# Reshaping a minibinder against an SNF2-related protein

The target was an SNF2-related protein from Bacillota, possibly a single domain of it.

Target sequence: MGLGKTFVGSEKLWELNTPFNLVICQKSKINDWIDHFNEYYSDDYQVIRYSKQPISTIPTDSILVVNYETAWRRPELLKLRNFTLMLDESSKIKNERSNQSKFILKLKPENVILLSGTPTGGKYEELWSNFICWDGISRRKYF

Starting binder: MKIVLTNENLANMVMLEIKDGYVYVEVFSGKNVKYIKVKKSPKISREEIIKEIEKQVEEFFKEYKTSREHQETLRKLLEIILKSL

Every structure and binding effect here was a computed estimate, presumably reasonable but never measured.

## The binder's first strand and its loop

We began with two binder swaps, L5->I and E8->K. L5, in the first strand, rested against target L114 and W128. E8, in the following loop, paired backbones with target S116 and touched G117. Versus the starting design, our reference, this variant was predicted to be the weaker binder. It found no reliable pose. Isoleucine's branching may have fitted poorly, or lysine may have been repelled by target K5.

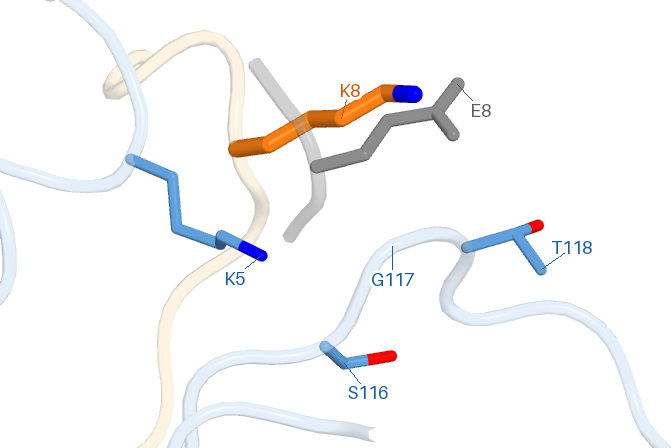
E8->K near target K5, S116 and G117, with the old side chain gray, the new one orange and target residues blue. Dashes in these pictures mark polar contacts in a single prediction; a bond that most other predictions lack is treated as absent in the text.

Next came E8->H alone, at that same contact with target S116 and G117. The variant showed greatly improved predicted binding and became the reference. H8 kept the old contacts, added a hydrogen bond to the S116 backbone and lay against that residue. This closer fit probably outweighed a new approach of like charges, binder E26 and target E15.

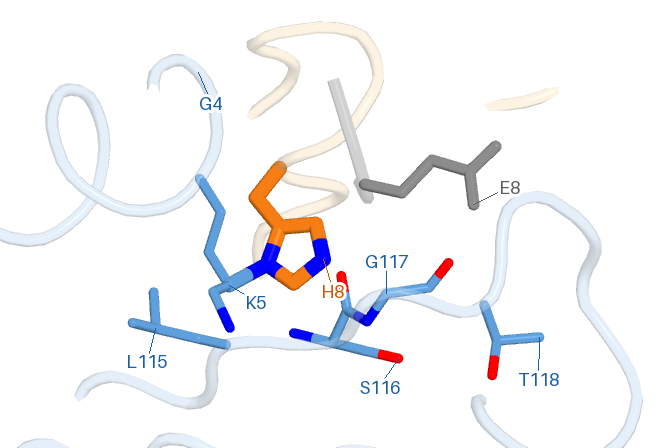
E8->H beside target L115, S116 and G117.

Then we had I3->L, K83->R and L85->R. Strand residue I3 touched target W128 and I132, helix residue K83 formed a salt bridge with target E125, and terminal L85 had no lasting partner. Probably, these swaps left the binder holding much less tightly. No dependable pose emerged. Leucine favors strands less than isoleucine does, but no swap could be singled out.

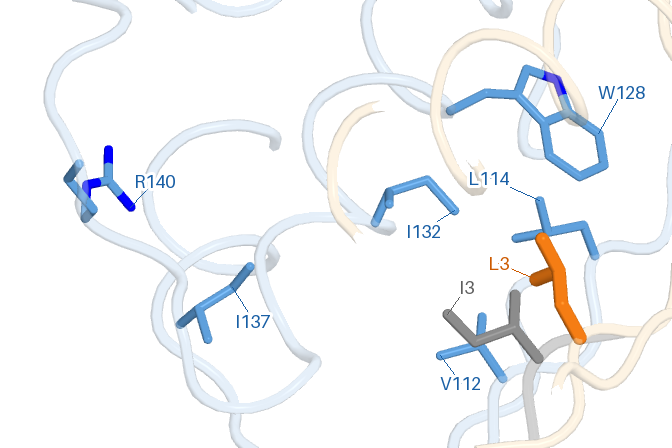
I3->L near target L114, W128 and I132.

V4->I came with M13->A. V4 paired backbones with target V112 and L114 and touched K12 and I113, while M13, in the second strand, covered target V8 and K12. The predicted effect was a large impairment, with no convincing placement. Isoleucine may have crowded the paired strands, or alanine may have left V8 uncovered.

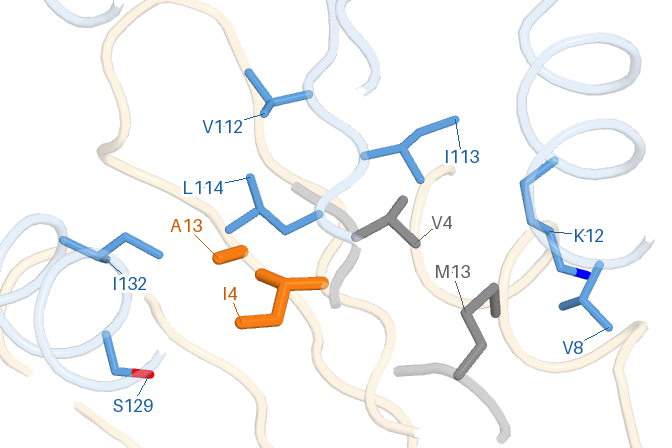
V4->I and M13->A near target V8, K12 and I113.

## The second strand and second helix

M13->E altered that same cover over target V8 and K12, and S84->D replaced a helix residue that grazed target W128 and I132. Versus the reference, this was probably the weaker binder. The pose shifted: E13 kept only V8, and binder E26 lost its salt bridge to K12. New contacts, from D84's backbone to target R139 and from binder L77 to target P119, apparently did not compensate. Both acids plausibly sat badly beside nonpolar surfaces.

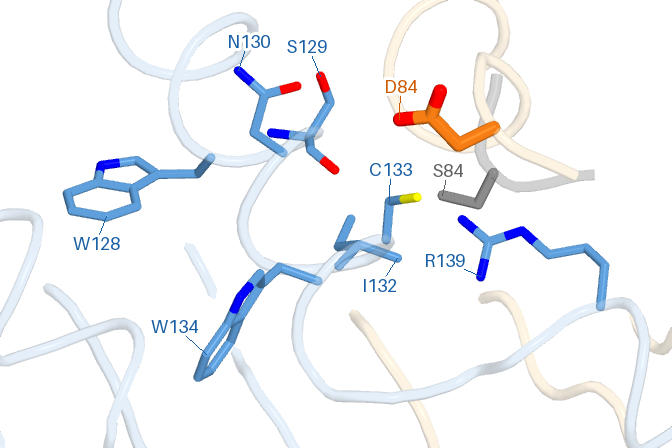
S84->D near target W128, I132 and R139.

L16->F, in the second strand, and L85->Y, at the terminus, replaced residues without regular target contact. The variant showed reduced predicted binding. Yet F16 and binder I18 now met target W134, and Y85 brushed it. These added contacts did not explain the decline.

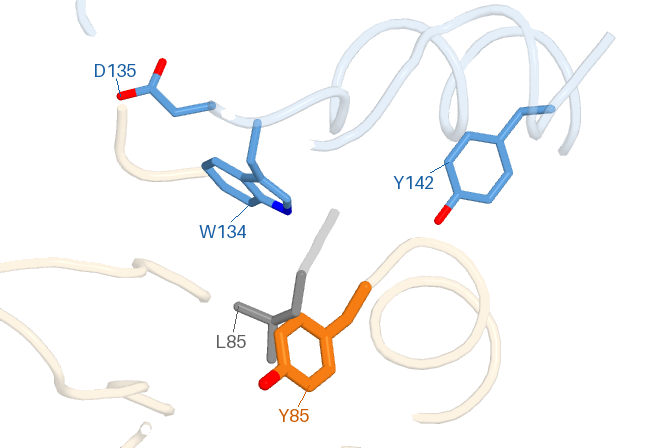
L85->Y near target W134, D135 and Y142.

The next variant combined T6->P, L16->F and L77->Y. T6 hydrogen-bonded to the backbone of target L114 and touched V8 and L115; L16 had no stable partner; L77 leaned on target Y124. Together, the swaps probably left binding far looser. The complex could not be modelled with confidence. Proline lacks the backbone NH used in strand pairing, making it a natural suspect, though it was not tested alone.

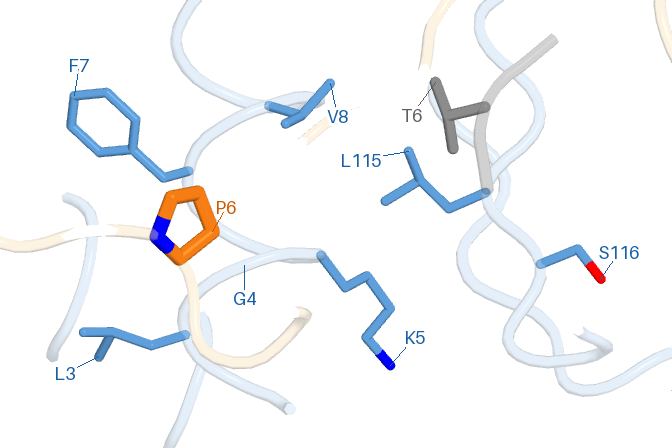
T6->P, laid onto the earlier design's pose, near target V8, L115 and S116.

## The N-terminus and the sheet's face

M1->Y changed the binder's first residue, which lay against target E110. The prediction was a large impairment, and the pose became uncertain. Perhaps a rigid ring could not settle where flexible methionine had.

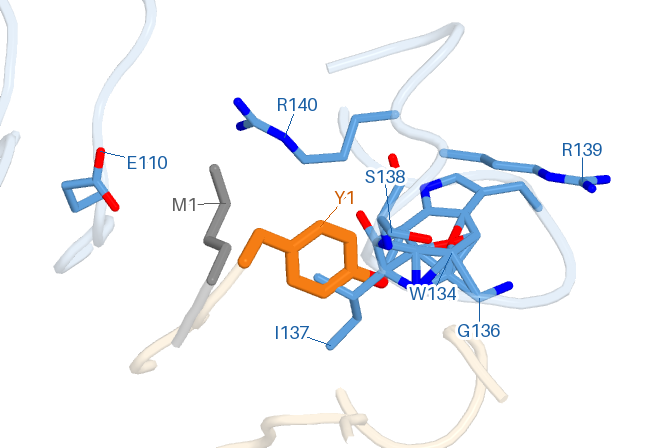
M1->Y, laid onto the earlier design's pose, near target E110, W134 and R140.

E26->V replaced a third-strand acid that formed a salt bridge with target K12 but also sat near target E15. Versus the reference, this was probably a much weaker binder. It had no trustworthy pose. Since valine removed both attraction and repulsion, the bridge likely mattered more.

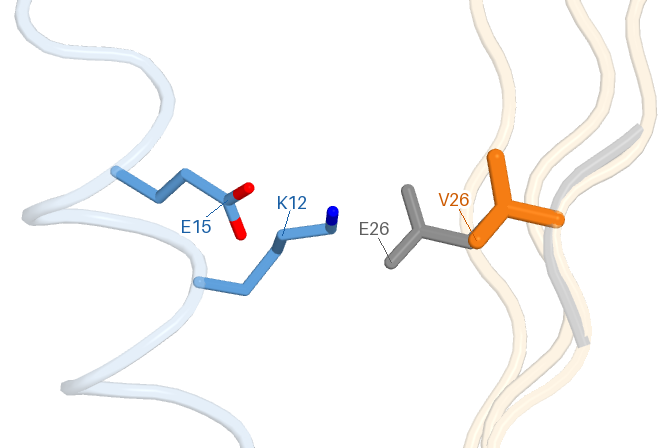
E26->V, laid onto the earlier design's pose, beside target K12 and E15.

Then came H8->M, M13->L and F28->Q. H8 engaged target S116 and G117, M13 covered target V8 and K12, and third-strand F28 had no consistent contact. The variant showed improved predicted binding, and all three swaps entered the reference. M8 retained the backbone pairing with S116 and reached target V8 and L115. L13 kept methionine's partners, and Q28 stayed free. Binder K2 and K40 also met target N111 and F143, respectively. M8's nonpolar reach offered a plausible explanation, though its share was not isolated.

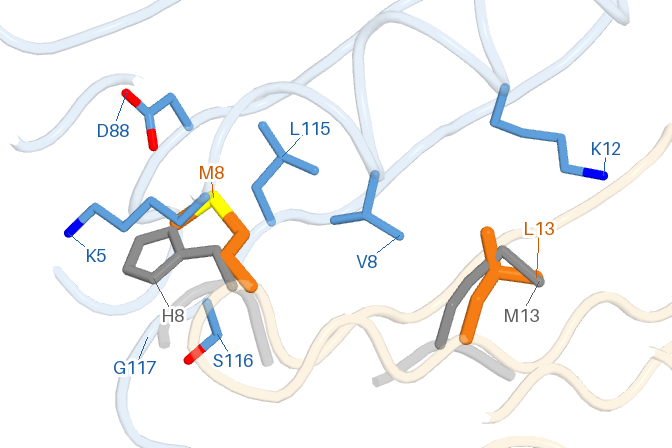
H8->M and M13->L near target V8, K12, L115 and S116.

T6->D, L77->W and I81->Y followed. T6 bonded to target L114's backbone and touched L115, while helix residues L77 and I81 only skimmed target Y124 and W128, respectively. Probably, these swaps left the binder gripping far less tightly. No credible arrangement was found. Aspartate may have put charge in a nonpolar spot, or the large rings may have crowded the helix contact.

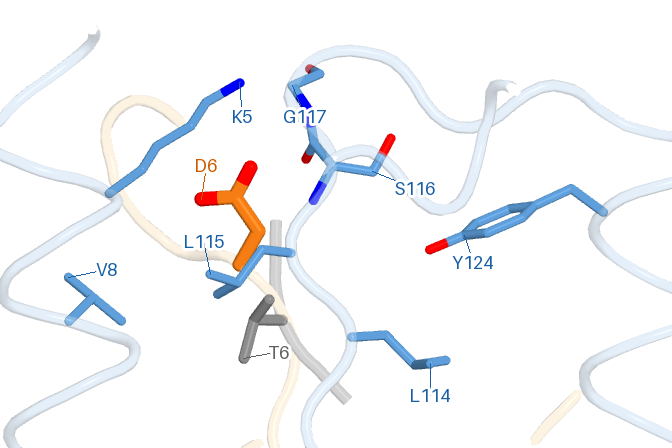
T6->D near target V8, L114 and L115.

E26->V was tried on the updated reference, where E26 still bridged to target K12 near E15. The forecast was again a large impairment, without a settled pose. The repeat strengthened the case that this charge pair helped position the binder.

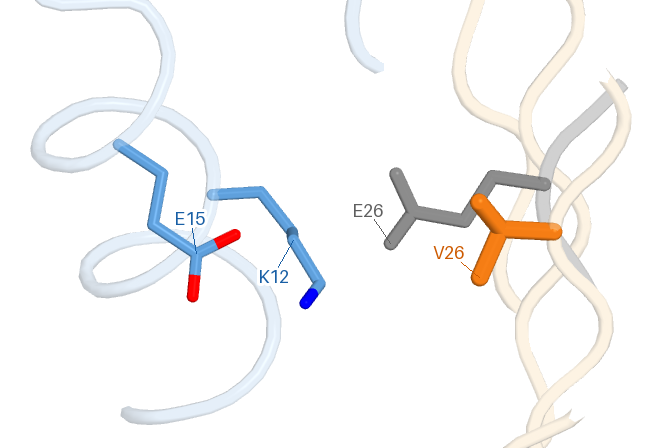
E26->V beside target K12 and E15.

Next were T6->V and A11->N. T6 still held target L114's backbone and touched L115, and second-strand A11 just reached target V8. Versus the reference, this was probably the stronger binder, and both swaps were carried forward. V6 paired backbones with target L114 and S116 and nestled against F7 and L115. N11 hydrogen-bonded to the backbones of target T6 and V8 and touched F7 and V8. Binder M8 gained target L3 and F7, and binder M15 gained K12, while binder K40 left F143. Valine's strand-friendly, nonpolar shape and asparagine's amide could each have helped.

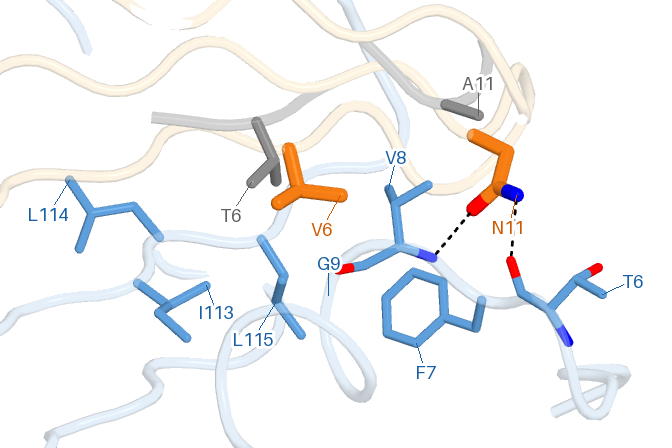
T6->V and A11->N near target T6, F7, V8 and L115.

## The helical side and the paired strand

K65->G, in a binder loop, and T73->S, in the second helix, changed residues with no persistent target contact. The variant showed essentially unchanged predicted binding, so the reference stayed. Neither new residue engaged the target, which presumably explained the indifference.

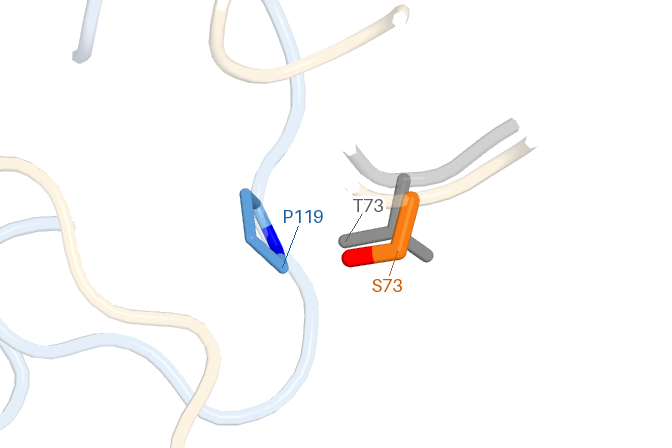
T73->S with target P119.

N7->L, Q28->E and K83->V came together. N7 lightly touched the target loop from S116 to P119, Q28 now rested on target V8, and K83 bridged to target E125. Probably, the swaps left the binder attached much less tightly. Its placement was unresolved. A new charge beside V8, a lost salt bridge or a poorly fitting leucine could each have contributed.

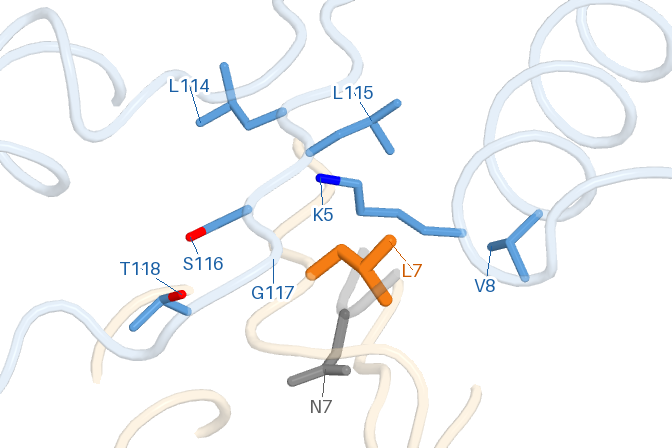
N7->L near target S116, G117 and T118.

L5->M and I80->L replaced side chains that both touched target W128; L5 also met target L114, and I80 met E125. The predicted result was a wash, and the reference stood. Both new residues kept only W128, and binder K83 lost its bridge to E125. Nonpolar cover of W128 apparently mattered more than those other contacts.

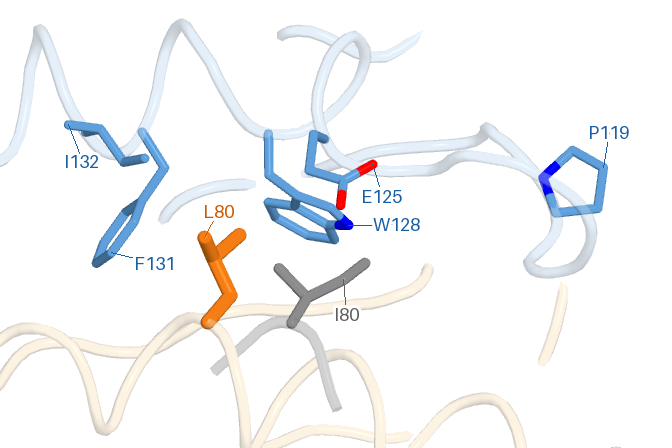
I80->L near target E125, W128 and I132.

## The whole interface

The best design carried T6->V, E8->M, A11->N, M13->L and F28->Q. It had a confidently modelled interface and far better predicted binding than the start.

Final binder: MKIVLVNMNLNNLVMLEIKDGYVYVEVQSGKNVKYIKVKKSPKISREEIIKEIEKQVEEFFKEYKTSREHQETLRKLLEIILKSL

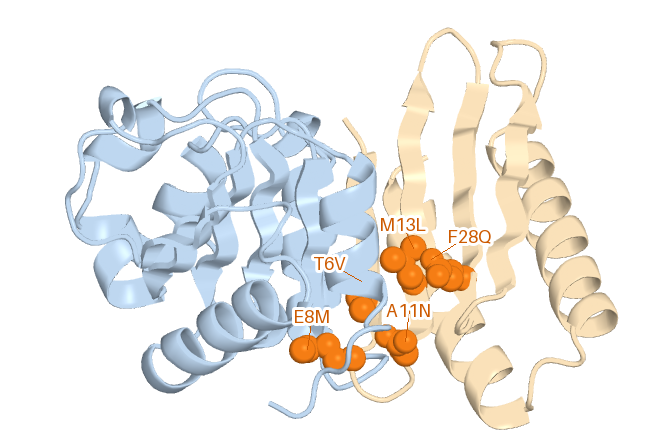
The whole final complex, with the target pale blue, the binder pale orange and side chains that differ from the start as orange spheres.

The predictions favored a binder strand pairing through positions 2, 4, 6 and 8 with target V112, L114 and S116. Around target F7, V8 and L115, they favored valine at binder position 6, methionine at 8, leucine at 13 and asparagine at 11 to reach the target backbone, although these arrived in groups. They also favored glutamate at 26 facing target K12, and aliphatic side chains at 3, 5, 80 and 81 over target W128. The bridge from binder K83 looked dispensable in one variant.

The clearest things to avoid were tyrosine at binder position 1 and valine at 26. Less certainly, because other swaps accompanied them, the predictions disfavored proline or aspartate at 6, lysine at 8, alanine or glutamate at 13, and large aromatic rings along the second helix.